# A nanobody against a bacterial TNase-like domain, one variant at a time

The target was a TNase-like domain-containing protein from a Gammaproteobacteria bacterium, and the binder was a nanobody of 122 residues.

Target sequence: MLIKNNILSGVKPFFFIAFGVMAYSSAALSEYVPFPGKLKVRLVNIEAANVVNVNFETWPGFGRTLRVTLPDVVLPGSSEKPAACELELANKALDLTTKYLKSANEISLVDVQMETSADTDVVTAVYTEKGSLVQALQKKGLARSSSIDAKKPWCK

Starting nanobody: QVQLQESGGGLVQPGGSLRLSCSASGSTYIISVMGWYRQALGKQRELVANIYRIGSTKYIDSVKGRFTISRDNAKNMVYLQMNSLKPEDTAVYFCNAVRIGAGGRPRRYDYWGQGTQVTVSS

Structure prediction before any mutation:
Amino acid sequence: MLIKNNILSGVKPFFFIAFGVMAYSSAALSEYVPFPGKLKVRLVNIEAANVVNVNFETWPGFGRTLRVTLPDVVLPGSSEKPAACELELANKALDLTTKYLKSANEISLVDVQMETSADTDVVTAVYTEKGSLVQALQKKGLARSSSIDAKKPWCK
Amino acid sequence: QVQLQESGGGLVQPGGSLRLSCSASGSTYIISVMGWYRQALGKQRELVANIYRIGSTKYIDSVKGRFTISRDNAKNMVYLQMNSLKPEDTAVYFCNAVRIGAGGRPRRYDYWGQGTQVTVSS
Repeated sequence: MLIKNNILSGVKPFFFIAFGVMAYSSAALSEYVPFPGKLKVRLVNIEAANVVNVNFETWPGFGRTLRVTLPDVVLPGSSEKPAACELELANKALDLTTKYLKSANEISLVDVQMETSADTDVVTAVYTEKGSLVQALQKKGLARSSSIDAKKPWCK
Repeated sequence: QVQLQESGGGLVQPGGSLRLSCSASGSTYIISVMGWYRQALGKQRELVANIYRIGSTKYIDSVKGRFTISRDNAKNMVYLQMNSLKPEDTAVYFCNAVRIGAGGRPRRYDYWGQGTQVTVSS
């Protein structure tokens, strides 16, 4: 019974392989939906055509105020020094939002999403008994989809 | 562009009253919030009161029940009625107007008056 001894010759290891691209996975943001479906709210303030403050009670005596930004739209007058024609359109948009919400019998949010339960700033749709505020603004040419024609000039 | 001019400051004894006025001119129709700030000597400017386009108001706790902000849209005027004045109310009072640049990322643009001095001392 012969046992062979294997002699291994050493090979000097290289240093280092240069280019592992470390792909950092973006952690997917967990969306917290504390109020799925329709949430009735009261109007508190209007800051812009697409930015409103609303209040609701989660339980009697437990009120919350949210700053709501309308999703996926661009509006005129967003820059620091917009042209006069753009300011006129911005005023029309603000007047539309003001009239639409102040005359409403019911205002609601749909599927409120937050990053944490402590968030007071949300991006969600705003509805009245007459329909979507975003669609009302878009029908009048006072808002556009952020994914379509977002960069087109507002003025001729 | 919005231009703001304050008036109504002065010297008053503790417990006295003053009414500040702010006249707004220019492109005032796009202003969503107007308010009053104050800056005491050696301190940072602080909010006192806001009045929103729809008529709602907000106050800091130290002035609630003593100060009242109001608006006259026909005259483009904003007022601050200050009652039960205290020495700690001594400051330069500034009128403020806010436009929110509407868009995907709303941005705040502030306009300021030059200020009016309020002094509360015996």

Both chains are numbered sequentially from the first residue shown, not by an antibody numbering scheme. Every structure and every binding outcome below came from computation; nothing was measured at the bench.

In the starting model, all three CDRs touched the target. In CDR1, the binder's Y29 and I30 lay against L87 on a target helix, and S32 reached the backbone of the target's E47. In CDR2, I54 sat among the target's L43, V44, N45, I46 and K102, while R53 formed a salt bridge with the target's D95. CDR3 covered the most varied ground. Its R99 and Y109 side chains hydrogen-bonded to the backbone of a target loop (G77 to E80), I100 met E47 and A48, and P106 rested on V51 and T69. The site therefore offered greasy patches, exposed loop backbone and a few charges.

Each variant was compared with the reference, meaning the best design up to that point. A variant predicted to bind better became the new reference; otherwise the reference stayed as it was.

1. The first variant carried Y29F/R53Y/I54L, one mutation in CDR1 and two in CDR2. As a result of Y29F/R53Y/I54L, affinity toward the target was predicted to be gained, by a clear margin, and this variant became the reference. F29 still packed against the target's L87 but no longer touched N91. Y53 gave up the salt bridge with D95 for light contacts with N45, I46 and T98. L54 kept its packing on L43, N45 and I46, and its backbone hydrogen-bonded to N45. Nearby, the backbones of T28 and I30 both picked up hydrogen bonds to the target's N91. The better fit of CDR1 may have outweighed the lost salt bridge, but the three mutations came together and none can be credited alone.

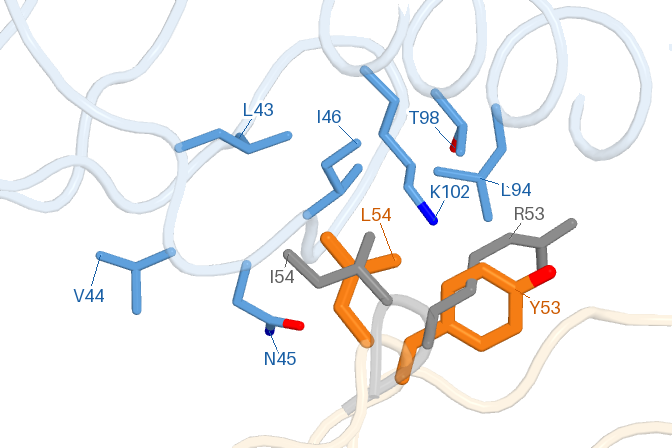
Close-up of R53Y and I54L, with the old side chains in gray, the new ones in orange and the target's L43, V44, N45, I46, L94, T98 and K102 in blue. Here and below, any dashes link polar atoms that lie close in one sampled model; some don't hold up in repeat predictions, and the text doesn't count them.

2. The next variant carried S56D, at the far end of the CDR2 contact region. In the S56D variant, the binder's hold on the target was predicted to be weaker, so the reference was kept. S56 had only grazed the target's N45, and D56 did the same. The contacts therefore do not explain the loss. One possibility is that the new negative charge found no partner to repay the cost of burying it.

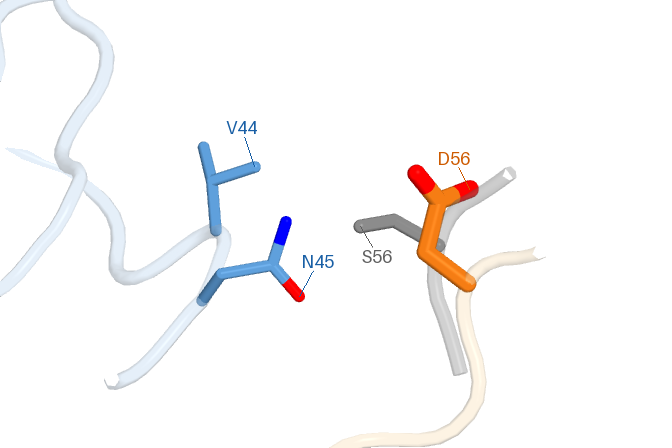
Close-up of S56D beside the target's V44 and N45.

3. The third variant carried F29Y, which restored the original CDR1 tyrosine in the new background. Binding of the target by this binder after F29Y was predicted to remain comparable, and the reference was not replaced. Y29 packed on the target's L87 just as F29 had, although neighboring I30 lost its packing on N91. Either aromatic ring seems able to cover L87, with the extra hydroxyl adding little. This also suggests that Y29F contributed little to the gain in the first variant.

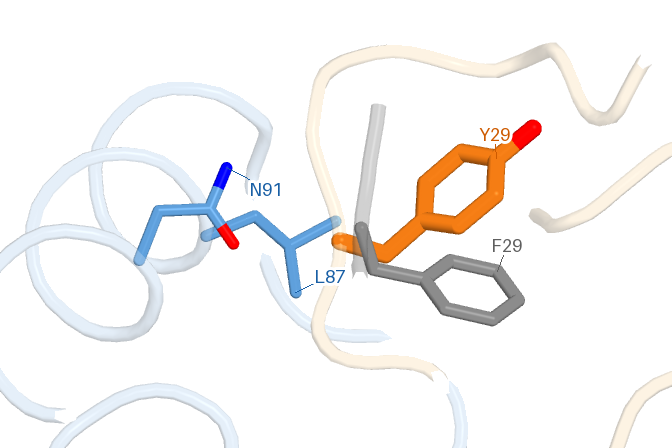
Close-up of F29Y beside the target's L87 and N91.

4. The fourth variant carried Y109R, late in CDR3. What Y109R was predicted to do to binding was weaken it, and severely, so the reference stood. In the reference, the Y109 side chain hydrogen-bonded to the backbone of the target's S78 and E80 and packed on S79 and E80. With arginine there, the model could no longer place the residue reliably. Arginine can form hydrogen bonds but has no aromatic ring, which may be what this loop surface needed.

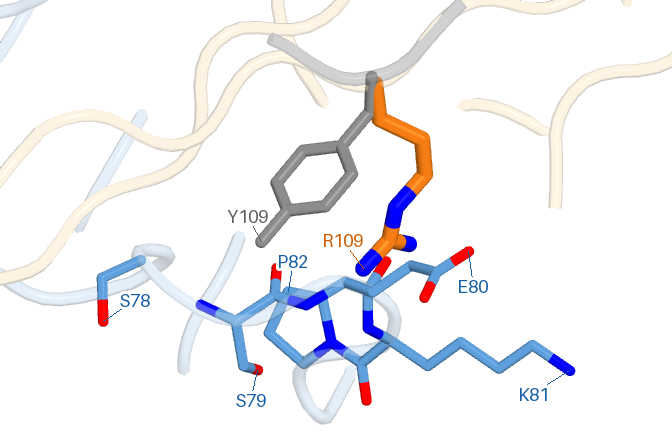
Close-up of Y109R, with the variant laid onto the earlier design's pose and the target's S78, S79, E80, K81 and P82 shown.

5. It was I100R, in the middle of CDR3, that was evaluated next, and the resulting binder was predicted to be a looser binder of the target than the reference, which was retained. I100 had packed on the target's E47 and A48. R100 gained a salt bridge with E47 and packed on A48 and V51, but it also brought its positive charge close to the target's R67. That repulsion probably offset the new salt bridge, a reminder that one good charge pair does not guarantee a better interface.

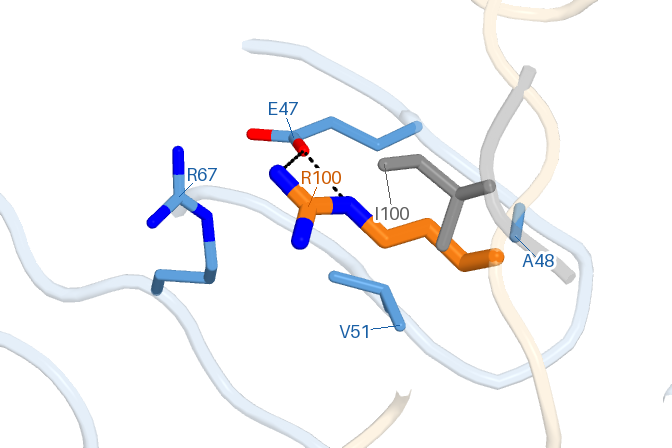
Close-up of I100R beside the target's E47, A48, V51 and R67.

6. The sixth variant carried R99Y, at the start of the CDR3 contacts. Introduced into this binder, R99Y was predicted to be a serious setback for binding, and the reference was unchanged. The R99 side chain had hydrogen-bonded to the backbone of the target's G77, S79 and E80, and had also packed on P82. Y99 had no dependable placement. Tyrosine has fewer hydrogen-bonding groups than arginine, so it probably could not satisfy as much of the loop backbone.

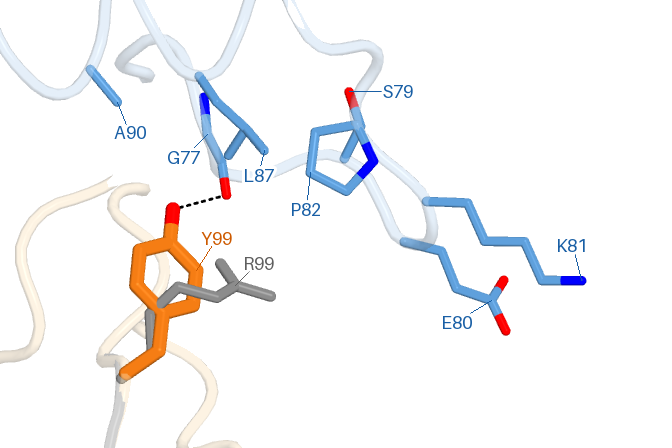
Close-up of R99Y beside the target's G77, S79, E80, K81, P82, L87 and A90.

7. The seventh variant carried T28V/P106G, pairing a CDR1 mutation with one in CDR3. As a result of T28V/P106G, affinity toward the target was predicted to be gained, again clearly, and this variant became the new reference. Locally, contacts shrank: V28 lost the backbone hydrogen bond to the target's N91, and G106 only brushed V51 and R67 where P106 had packed on V51 and T69. In CDR2, however, Y53 now packed on I46 and T98 and hydrogen-bonded to T98. A small, flexible glycine may have let the interface settle better, but the two mutations were never separated.

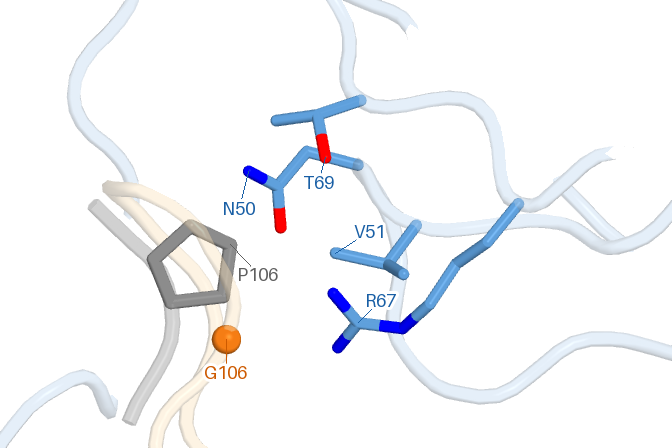
Close-up of P106G beside the target's N50, V51, R67 and T69.

8. The eighth variant carried R99K, which kept the positive charge at that CDR3 position. In the R99K variant, the binder's hold on the target was predicted to be much weaker, so the reference remained. R99 had still been hydrogen-bonding to the backbone of the target's G77, S79 and E80, whereas K99 could not be positioned with confidence. Charge alone was evidently not enough. Like tyrosine, lysine has fewer hydrogen-bonding groups than arginine.

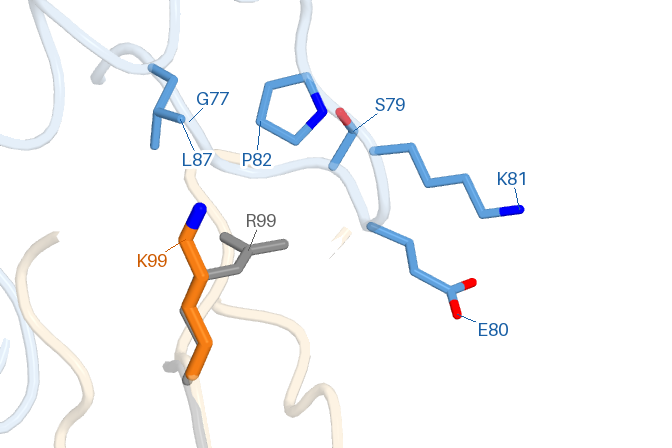
Close-up of R99K, with the variant laid onto the earlier design's pose and the target's G77, S79, E80, K81, P82 and L87 shown.

9. The ninth variant carried R99I/G104K, both in CDR3. Binding of the target by this binder after R99I/G104K was predicted to deteriorate greatly, and the reference was kept. I99 cannot form side-chain hydrogen bonds, so it had no means of replacing those of R99. G104 had contributed a backbone hydrogen bond to the target's N50. Neither new residue was modelled in a trustworthy position. Since R99Y and R99K had each failed alone, R99I may account for much of the loss, while the share due to G104K is unknown.

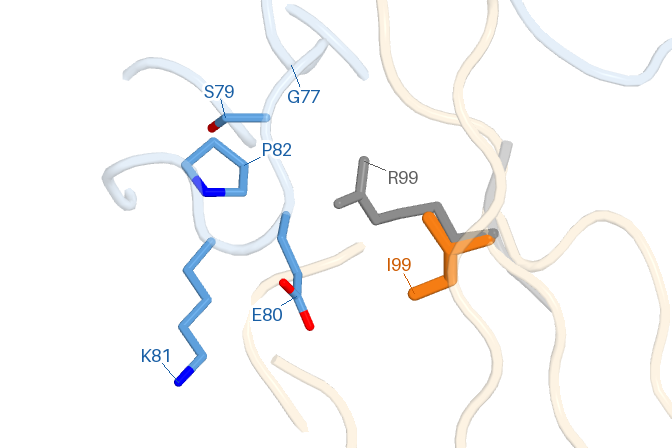
Close-up of R99I, with the variant laid onto the earlier design's pose and the target's G77, S79, E80, K81 and P82 shown.

10. The tenth variant carried I30L/G104T/R105S, spanning CDR1 and CDR3. What I30L/G104T/R105S was predicted to do to binding was weaken it heavily, leaving the reference in place. I30 had packed on the target's N91 and L94 and used its backbone to hydrogen-bond to N91. G104 had bonded to N50 through its backbone, and R105 to R67 in the same way, while also packing on V123. None of the three replacements settled into a clear position. Serine is much shorter than arginine and may have left V123 uncovered, but the mutations cannot be told apart.

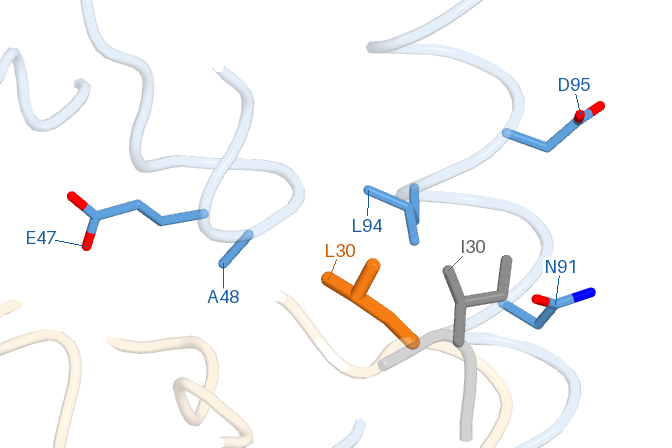
Close-up of I30L beside the target's E47, A48, N91, L94 and D95.

11. It was G103Y, in CDR3, that was evaluated next, and the resulting binder was predicted to be a far looser binder of the target than the reference, which was not displaced. G103 had offered the target's N50 a backbone hydrogen bond. Y103 was left without a reliable pose. The likeliest reason is size, since a large ring was added where there had been no side chain at all.

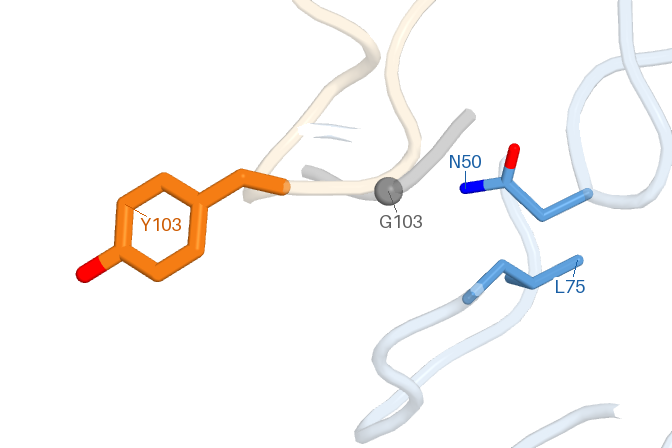
Close-up of G103Y beside the target's N50 and L75.

12. The twelfth variant carried G103P/Y109R, again within CDR3. Introduced into this binder, G103P/Y109R was predicted to be a major setback for binding, and the reference held. The variant put at risk both the backbone hydrogen bond from G103 to the target's N50 and the contacts of Y109 with S78, S79 and E80, and neither new residue was placed convincingly. Y109R had already failed alone, so it may be sufficient explanation; the effect of G103P remains open.

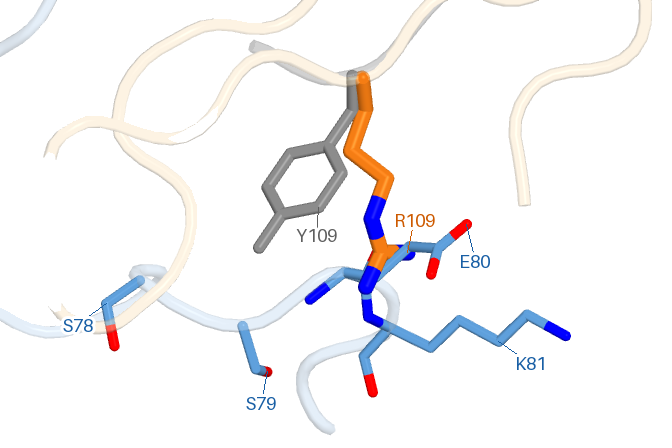
Close-up of Y109R, with the variant laid onto the earlier design's pose and the target's S78, S79, E80 and K81 shown.

13. The thirteenth variant carried F29Y/Y52F/I100A, one mutation in each CDR. As a result of F29Y/Y52F/I100A, affinity toward the target was predicted to be lost to a large degree, and the reference was unchanged. F29 had packed on the target's L87, Y52 had only skimmed N45, and I100 had packed on E47 and A48. All three positions became uncertain in the model. F29Y had been neutral alone, so suspicion falls on the other two. Alanine is smaller than isoleucine and would fill less of the space by A48.

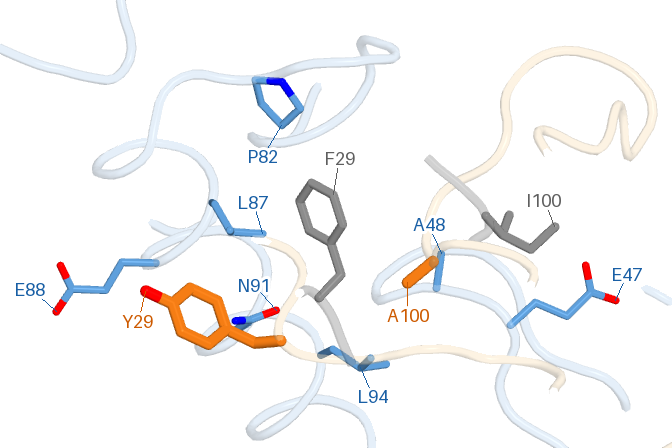
Close-up of F29Y and I100A, with the variant laid onto the earlier design's pose and the target's E47, A48, P82, L87, E88, N91 and L94 shown.

14. The fourteenth variant carried I30G/R105K, in CDR1 and CDR3. In the I30G/R105K variant, the binder's hold on the target was predicted to be much weaker, so the reference stayed. I30 had packed on the target's N91 and L94, and R105 on V123, with both backbones also hydrogen-bonded to the target. Neither substitute was confidently placed. Glycine has no side chain with which to cover L94, a probable cost, though R105K may have added its own.

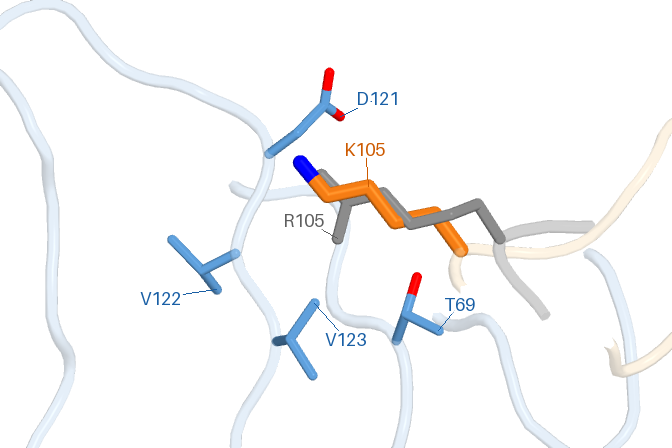
Close-up of R105K beside the target's T69, D121, V122 and V123.

15. The fifteenth variant carried S32L/G103I/G106D, in CDR1 and CDR3. Binding of the target by this binder after S32L/G103I/G106D was predicted to deteriorate sharply, and the reference was retained. S32 had lightly touched the target's I46 and E47, G103 had hydrogen-bonded to N50 through its backbone, and G106 had brushed V51 and R67. The model gave no firm position for any replacement. G103I again put bulk where G103Y had failed, a plausible cause, but the other two mutations are not cleared.

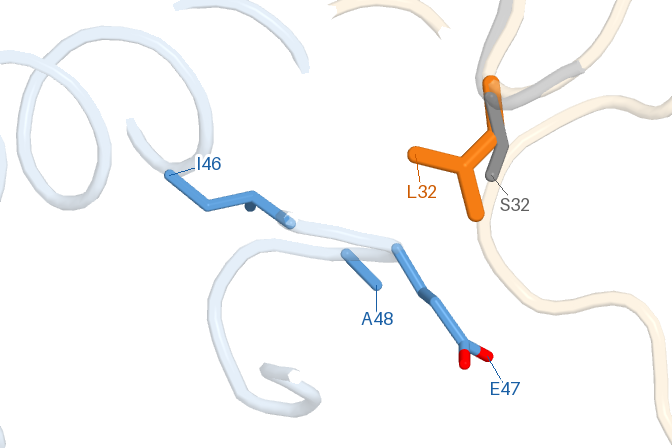
Close-up of S32L, with the variant laid onto the earlier design's pose and the target's I46, E47 and A48 shown.

16. The sixteenth variant carried L54G/G101K/Y109A, in CDR2 and CDR3. What L54G/G101K/Y109A was predicted to do to binding was weaken it, and the reference was kept. G54 lost the packing of L54 on the target's L43, N45 and I46, leaving a backbone hydrogen bond to K102. K101 made only glancing contacts with the loop, and A109 had no lasting contact. New hydrogen bonds did appear, from S32 to the backbone of E47, Y53 to D95 and S56 to the backbone of V44. They apparently did not make up for the two larger side chains removed.

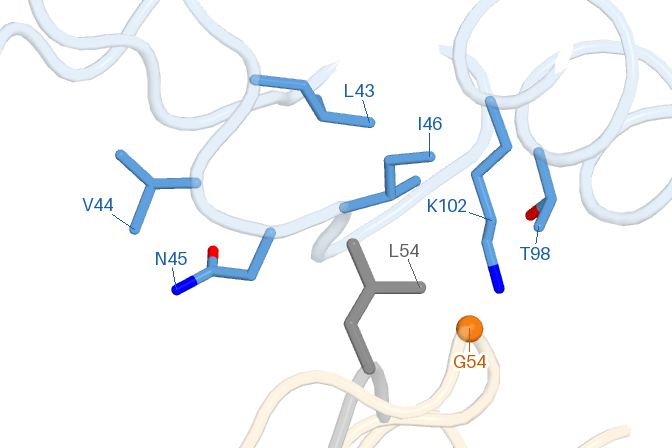
Close-up of L54G beside the target's L43, V44, N45, I46, T98 and K102.

17. It was A102T, in CDR3, that was evaluated next, and the resulting binder was predicted to be a clearly tighter binder of the target than the reference, whose place it took. A102 had shared a backbone-to-backbone hydrogen bond with the target's G77. T102 kept it, and its side chain added hydrogen bonds to the backbone of L75, P76 and S78, as well as packing on N50 and L75. Its backbone also bonded to N50, replacing the bond from G103. Y53 lost its contacts with I46 and its hydrogen bond to T98. The small polar side chain probably paid for this by satisfying exposed loop backbone.

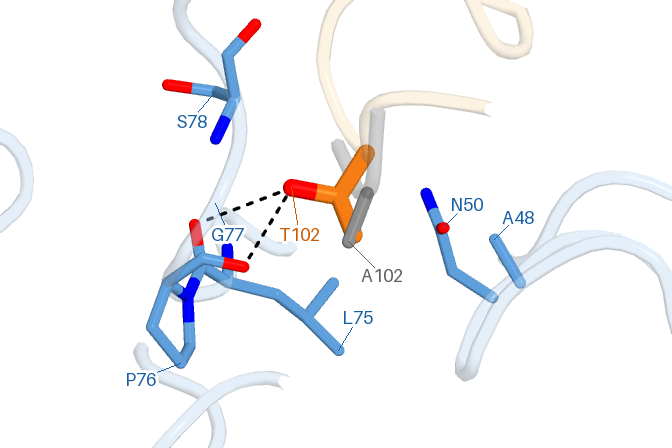
Close-up of A102T beside the target's A48, N50, L75, P76, G77 and S78.

The A102T variant was the overall best. It carried T28V, Y29F, R53Y, I54L, A102T and P106G, and its predicted improvement over the starting nanobody was large.

Final nanobody: QVQLQESGGGLVQPGGSLRLSCSASGSVFIISVMGWYRQALGKQRELVANIYYLGSTKYIDSVKGRFTISRDNAKNMVYLQMNSLKPEDTAVYFCNAVRIGTGGRGRRYDYWGQGTQVTVSS

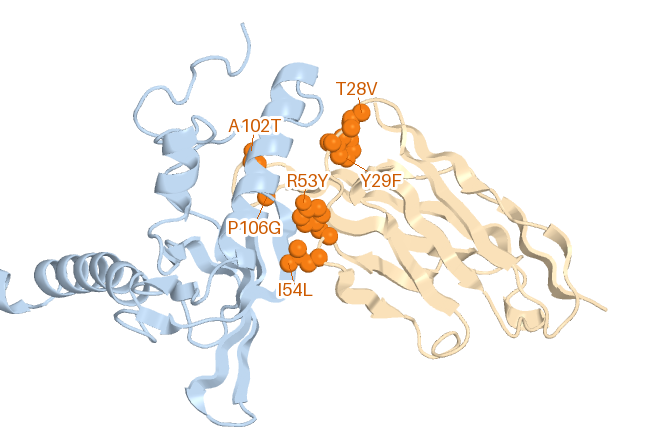
The whole final complex, with the target in pale blue, the binder in pale orange and the side chains that differ from the start as orange spheres.

**What this target wants from a binder**

The predictions favor a CDR3 that satisfies the backbone of the target's loop from L75 to E80. Position 99 wants arginine: tyrosine and lysine each failed alone, and isoleucine failed in combination. Position 109 wants tyrosine, since arginine failed alone and alanine was part of a weaker variant. Position 102 wants a small side chain that can hydrogen-bond, and threonine was predicted to beat alanine there.

Position 100 favors a medium-sized greasy residue against E47 and A48. Arginine was worse, probably because of the target's R67, and alanine appeared only in a failed combination. Position 103 should stay glycine: tyrosine failed alone, and proline and isoleucine failed in company. Glycine at 104 and arginine at 105 are the cautious choices, although their replacements were never tested alone.

In CDR1, an aromatic residue at 29 suits L87, with phenylalanine and tyrosine about equal. Isoleucine at 30 is worth keeping beside N91 and L94, on less certain evidence. In CDR2, leucine at 54 covers L43 and I46, and tyrosine at 53 sits by L94 and T98; both arrived in a successful combination, so their separate value is unproven. The same caution applies to valine at 28 and glycine at 106. Position 56 should remain serine rather than aspartate.

Above all, the predictions advise against unpartnered or repelled charge, against bulk at G103, and against trading away the side chains that hold the L75 to E80 loop.